A loop tyrosine lay at the centre of the site on the target, an Actinomycetes protein of peptidase inhibitor family I36, and the starting nanobody folded its long CDR3 loop against it. Every structure and every effect on binding described here was computed, not measured.

Target sequence: MASAPGASAAGSAASDEPWPPGNCPQGSFCVWPNWATIPDPAPTEPPSVVTNQDWTGKAPALTYYNYTSRNADLGYLYTLPDGSQRPNTFCVPAHQGNIFYLPVEVTKVTFRDSAC

Starting binder, numbered sequentially along the chain: QLQLVESGGGLVQAGGSLRLSCTASGSFYDMGWFRQGPGKEREFVAVIRGDDGNTYYVDSVKGRFTISRDNAKNTLYLQMNSLKSEDTAVYYCAAADNFARIEGLYWGKGTRVTVSS

Co-folded model of the target and the binder:
């Protein structure tokens, strides 16, 4: 009972996974202060955010990965050349990840039931 | 519309150097370089910020590659030194209006770099 059924369902969804989740625990949204090389290898450094529920804070970010079954909104601050900061938010689909091309500060992860 | 045109790619022996250029049809806050090696996805290489000139590099190129820009010419450069076979890729110029997100980048058509041993 314990070892077979969950793996089958996750395996079907994961067959389209654009990159491997690395050290992000299954069921978590993860953020790292380092760049990942897509698709391989995933980051080996400790994540700056690991959460399975709505999160607010401030953490350095270059890589993110949503290793949950839910879509999530990722909020962050982008620093403009004049030093002012601009908030932005976007939806990260379940089992999707990417990088920022500049360091940002993530401030919020909000899980949703709706599609991106 | 917006155009980014790369040049300077070619064949070079390991340990050699190459300088890539990218001319933009307009001004951008951020410009950068990405590359796509054989059988790989496109990866970030380096970015230079607008007015303050701050630069960021992927770890694998730090100390070997230098990004720079000439805002008067709307031209971005990548000086690549101590080239390795793993640097073989199509190099893409990128420009941003979309606040650090990859999905909002404008892309050039790429210039091929081949590093032979």

That tyrosine, target Y101, was surrounded by binder D30, F44, V47, A96, I102 and L105, and shared a backbone hydrogen bond with binder A100. Nearby, the target's strands presented Y76, Y78 and F90, and its loops W35, P81, L102 and P103.

## Round 1: G50→W

The G50→W variant showed essentially unchanged predicted binding. Binder G50 had made no lasting contact with the target. The tryptophan reached target P81, but binder Y29 lost its hold on that proline, so one ring may simply have stood in for another. The starting design remained the running best.

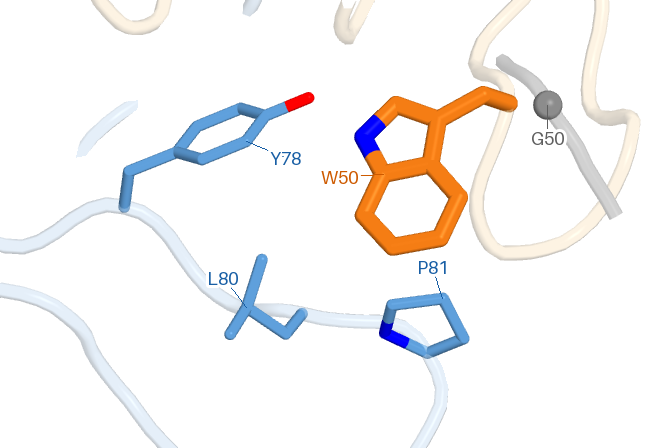
G50→W beside target Y78, L80 and P81, with the old side chain in gray, the new one in orange and target residues in blue. These views use one predicted model apiece and draw its polar contacts as dashes; the description keeps to bonds found in a majority of the models.

## Round 2: D51→F + Y56→F

Introduced into the binder, D51→F + Y56→F improved the predicted affinity. Binder D51 had only grazed target P81, whereas the phenylalanine lay against target T79 and G83. Binder F56 kept the tyrosine's contacts with target L102 and P103 and added W35.

Binder R49 lost its hydrogen bond to the target T79 backbone, a cost the added nonpolar packing plausibly outweighed. Neither replacement was tested alone, and both were carried forward.

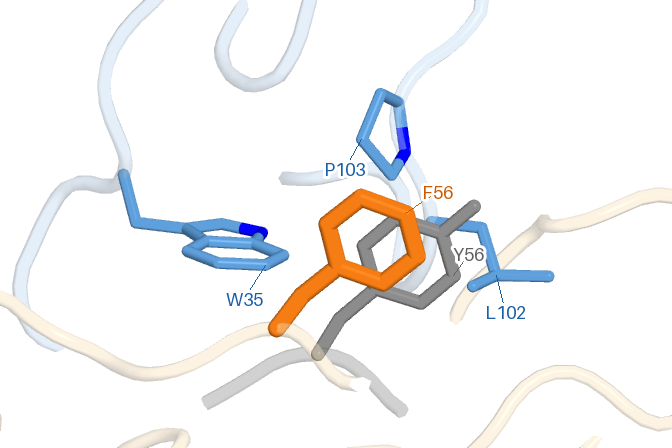
Y56→F among target W35, L102 and P103.

## Round 3: F51→I + R101→W

The entry for F51→I + R101→W was a large predicted regression from the running best. The variant could not be placed reliably on the target, leaving no new contacts to read. Binder F51 had covered target T79 and G83, and binder R101 had rested against target Y76, F90 and F100. A rigid indole may have fitted those rings less well than a flexible cation, though the isoleucine could also have contributed. The pair was dropped.

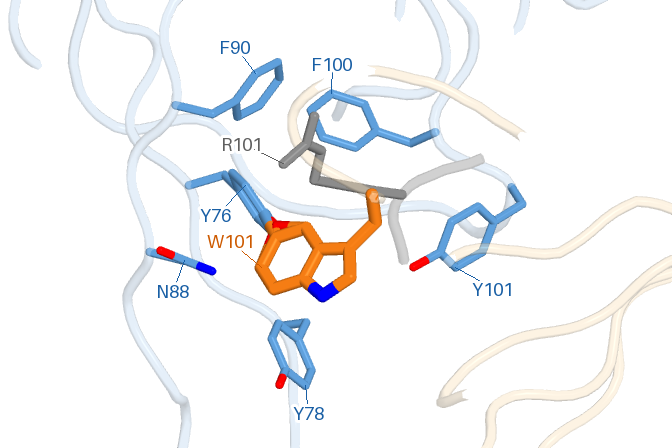
R101→W with target Y76, F90, F100 and their neighbours.

## Round 4: F56→L + A96→K

What F56→L + A96→K did to modelled binding was weaken it sharply, and no dependable binding geometry emerged. Leucine offered less flat surface than binder F56 had presented to target W35, L102 and P103. Lysine put a long, charged chain where the small binder A96 had met target Y101. Either could have been responsible, and neither was kept.

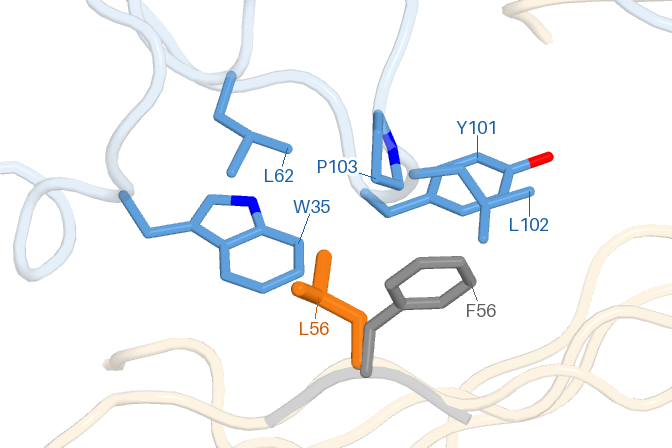
F56→L, laid onto the earlier design's pose, near target W35, L102 and P103.

## Round 5: A96→M + R101→K

On this prediction, A96→M + R101→K made binding weaker. Binder M96 still touched target Y101, but binder K101 retained only target F90, losing Y76 and F100. Since the charge was preserved, arginine's flat guanidinium group may have been what suited these aromatic rings, although the methionine's share was unresolved. New packing of binder F44 on target I99 and binder I102 on target Y101 did not compensate, and the pair was set aside.

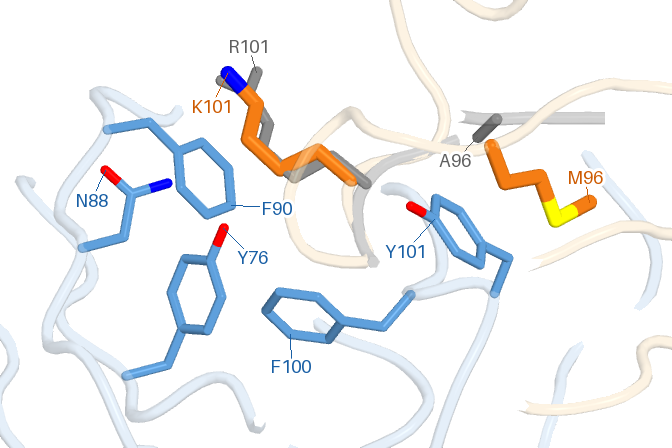
R101→K and A96→M with target Y76, F90, F100 and Y101.

## Round 6: F56→W + D97→T

The F56→W + D97→T variant showed about the same computed binding as the running best. Binder W56 met the same target residues as before, W35, L102 and P103, suggesting room for a larger ring but little reward. Binder D97 had scarcely reached target Y78, and threonine found no consistent partner. Binder Y29 picked up target Y78 and binder I102 picked up target Y101, but the round 2 design stood.

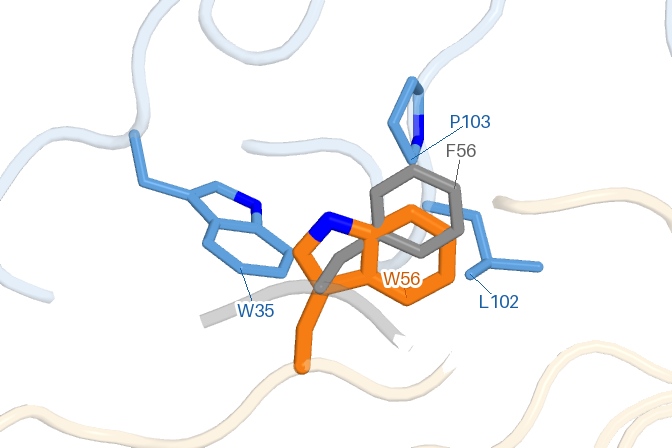
F56→W against target W35, L102 and P103.

## Round 7: R49→G + A100→D

Together, R49→G + A100→D severely compromised the predicted affinity, and the complex was too uncertain to interpret. Binder A100 had sat against target Y78 and F100 while its backbone bonded to target Y101. A carboxylate would probably be costly to bury there. Glycine also removed the side chain that binder R49 had laid on target L102, so the cause could not be assigned. Both were discarded.

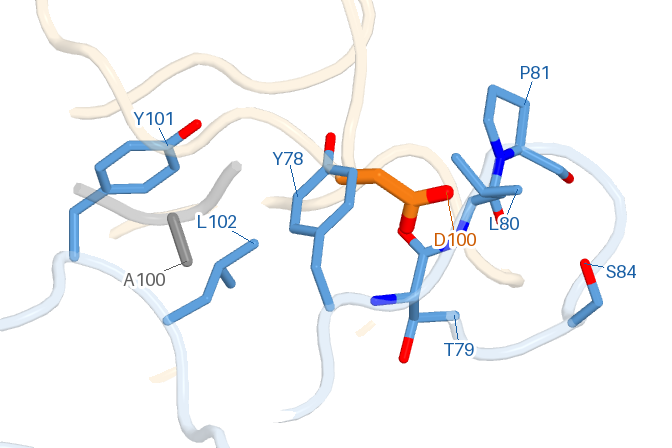
A100→D, laid onto the earlier design's pose, near target Y78, Y101 and L102.

## Round 8: Y29→L + F51→W

Y29→L + F51→W went down as a predicted regression from the running best. Binder L29 still met target P81, while binder W51 kept target T79 and traded G83 for P81.

The binder also moved. Target Y101 exchanged binder D30 and A96 for F34 and F44, and target Y76 took a hydrogen bond from binder N98 in place of the F99 backbone. These contacts did not single out a cause, and the pair was not retained.

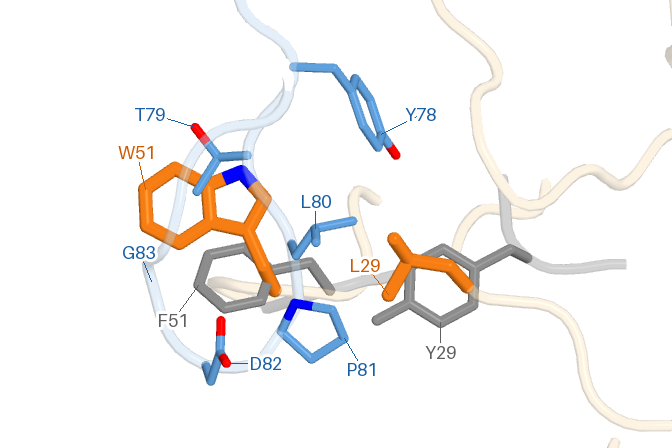
F51→W and Y29→L along the target stretch from Y78 to G83.

## Round 9: Y29→D + I102→P

The computed effect of Y29→D + I102→P was to weaken binding greatly. Binder D29 stayed on target P81, setting a charge against a nonpolar ring. Binder I102 had packed against target N98 and I99, whereas the proline met Y101, and binder F99 lost its backbone hydrogen bond to target Y76. Proline restricts the backbone and lacks an amide hydrogen, so it may have strained CDR3. Neither replacement went forward.

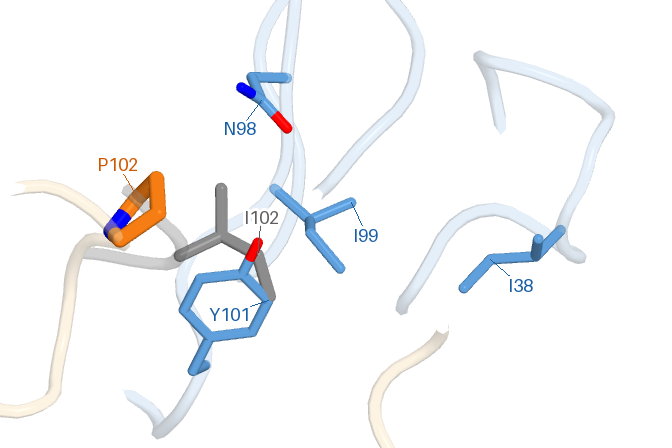
I102→P with target I38, N98, I99 and Y101.

## Round 10: I102→W

As modelled, I102→W made binding weaker. The tryptophan preserved the contacts with target N98 and I99 and even added target I38, so the contacts alone did not explain the result. The indole may have been too bulky to settle comfortably. The running best kept I102.

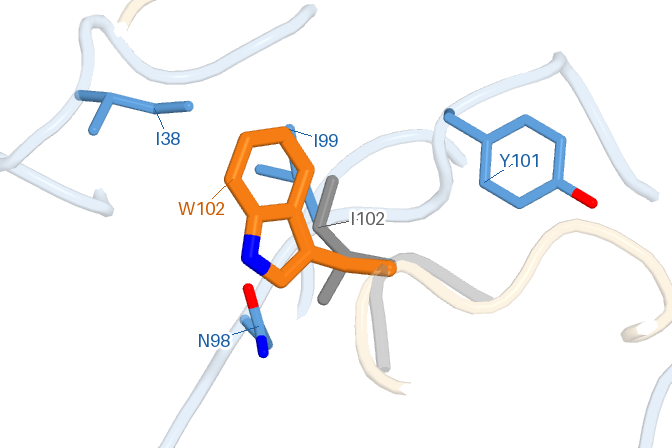
I102→W beside target I38, N98, I99 and Y101.

## Round 11: N98→D

The N98→D variant showed improved predicted binding. Binder N98 had made a backbone hydrogen bond to target Y101. The aspartate instead hydrogen-bonded to target Y76 and N88 and packed against Y76 and Y78. A carboxylate is a good acceptor for hydroxyl and amide donors, which probably suited this patch.

The binder shifted, bringing its F34 and F44 onto target Y101 in place of its D30 and A96. The binder D97 backbone gained a bond to target Y78, while that of binder F99 lost its bond to target Y76. This variant became the running best.

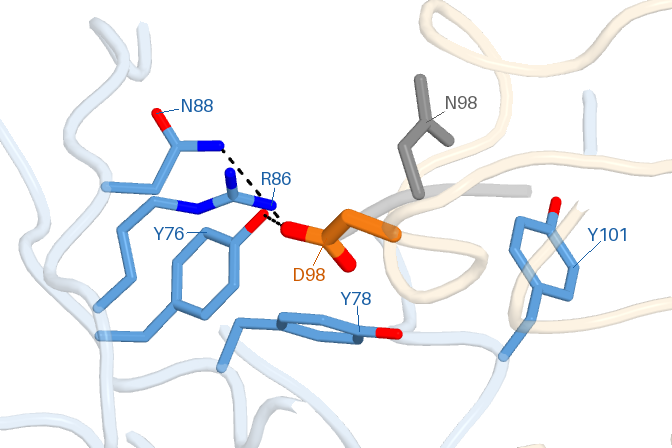
N98→D among target Y76, Y78, R86, N88 and Y101.

## Round 12: F56→Y + A100→S

With F56→Y + A100→S in the binder, the predicted affinity was roughly conserved. Binder Y56 held target L102 and P103 and regained W35, which F56 no longer touched after the shift. Binder S100 kept the backbone bond to target Y101 and hydrogen-bonded to target Y76, where alanine had only packed. Binder D98 also formed a salt bridge with target R86. The new polar bonds may only have repaid the cost of shedding water, and the round 11 design stayed.

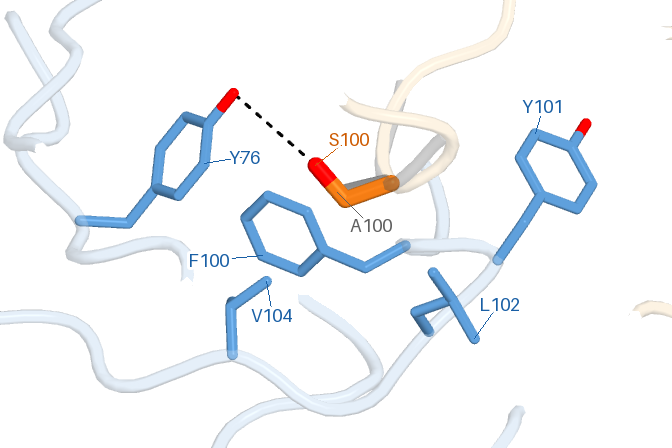
A100→S near target Y76, F100 and Y101.

## Round 13: Y29→D + I102→P

On the D98 background, the entry for Y29→D + I102→P was a steep predicted regression. Binder Y29 had spanned target L80 and P81, but aspartate reached only P81. Proline touched target Y101 just as isoleucine had, and binder L105 joined it there. Such modest contact changes hardly accounted for the drop, hinting at a cost in charge burial or loop shape. The pair was rejected.

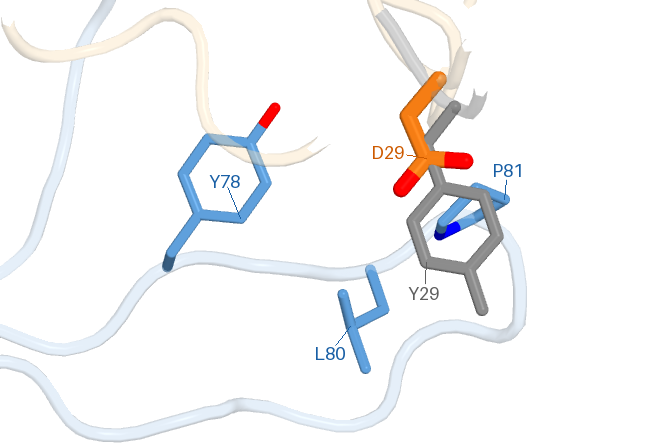
Y29→D next to target Y78, L80 and P81.

## Round 14: F51→W + I102→F

What F51→W + I102→F did to predicted binding was strengthen it. Binder W51 held target T79 and P81 but gave up L80 and G83, while binder F102 took over the contact with target Y101, now ring against ring.

The pose moved again. Binder F28 arrived on target L80 and D82, and binder R49 bonded to the target P103 backbone. Binder Y29, F34 and D97 loosened from target P81, Y101 and Y78, respectively. W51 had been part of a losing pair in round 8, so its value may have depended on context, or F102 may have supplied the gain. Both were carried forward.

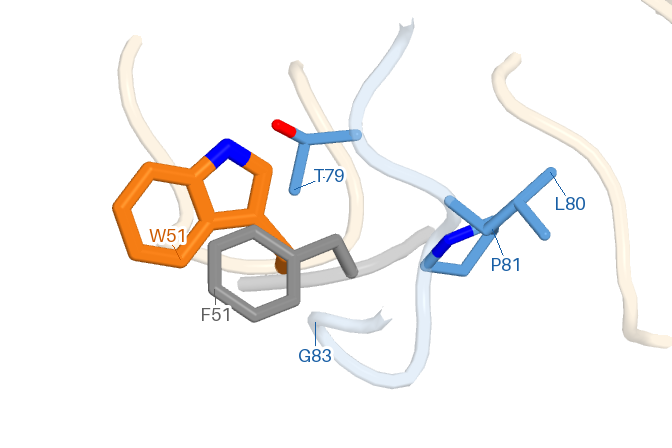
F51→W with target T79, L80, P81 and G83.

## Round 15: A100→S + F102→I

By this prediction, A100→S + F102→I made binding weaker. Serine gained a hydrogen bond to target Y76 but lost alanine's packing on target Y78 and L102. Isoleucine still touched target Y101, yet binder F28 left target L80 and D82, and binder D30 left target L102. Serine had been tolerated in round 12, which pointed tentatively to the loss of the binder's F102 ring, although the backgrounds differed. The running best was unchanged.

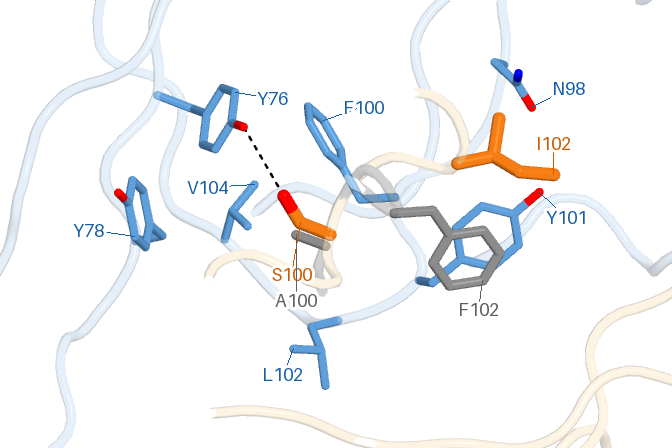
A100→S and F102→I with target Y76, Y78, F100, Y101 and L102.

## Round 16: Y29→D + F102→P

The Y29→D + F102→P variant showed greatly reduced computed binding. Binder D29 packed against target P81, which the tyrosine had merely brushed, and proline remained on target Y101. The binder repositioned, losing its F28 contacts with target L80 and D82 and its R49 bond to target P103. Aspartate and proline had now fared badly on three backgrounds, but always together, so their effects could not be separated. They were not adopted.

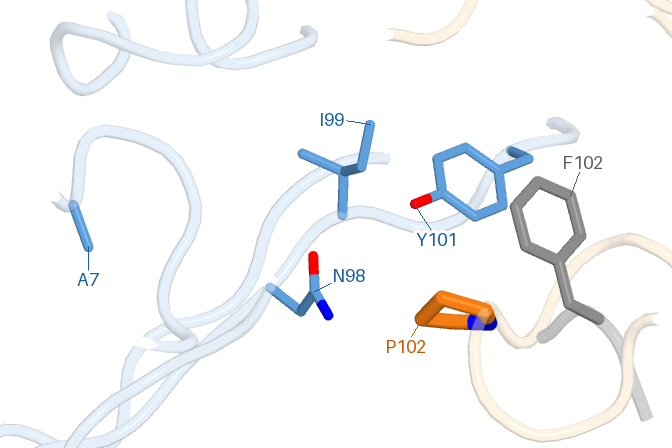
F102→P near target A7, N98, I99 and Y101.

## The final design

The round 14 design was the best overall, differing from the start by D51→W + Y56→F + N98→D + I102→F. Its predicted binding was far better than the start's, and its interface was modelled with confidence.

Final binder: QLQLVESGGGLVQAGGSLRLSCTASGSFYDMGWFRQGPGKEREFVAVIRGWDGNTFYVDSVKGRFTISRDNAKNTLYLQMNSLKSEDTAVYYCAAADDFARFEGLYWGKGTRVTVSS

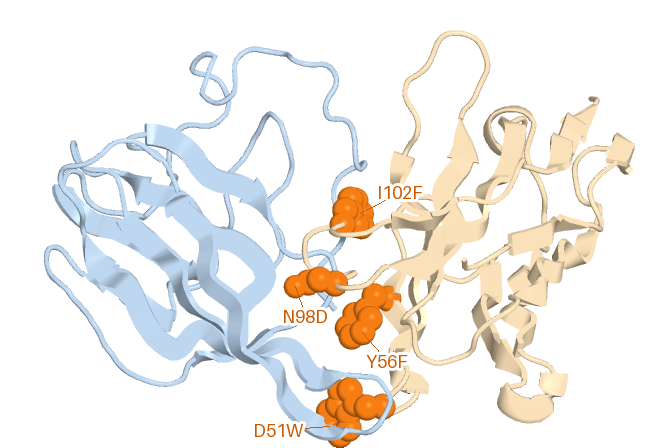
The whole final complex, with the target in pale blue, the binder in pale orange and side chains that differ from the start as orange spheres.

The predictions favored a CDR3 fitted closely to the target's aromatic residues. Binder D98, the only replacement to help on its own, ended with its carboxylate engaging target Y76 and R86. A small residue at binder position 100 paired its backbone with target Y101, binder F99 and F102 packed on that tyrosine, and binder R101 lay against target Y76, F90 and F100. Around this core they favored rings: binder F28 and W51 on the target stretch from T79 to D82, and an aromatic at binder position 56 over target W35, L102 and P103, where phenylalanine, tyrosine and tryptophan all appeared acceptable.

They disfavored tryptophan at binder position 102 and, strongly, proline there combined with aspartate at 29. On the evidence of paired replacements only, they also argued against a charge at binder position 96 or 100, an aliphatic side chain at 51 or 56, and giving up the arginine at 49 or 101.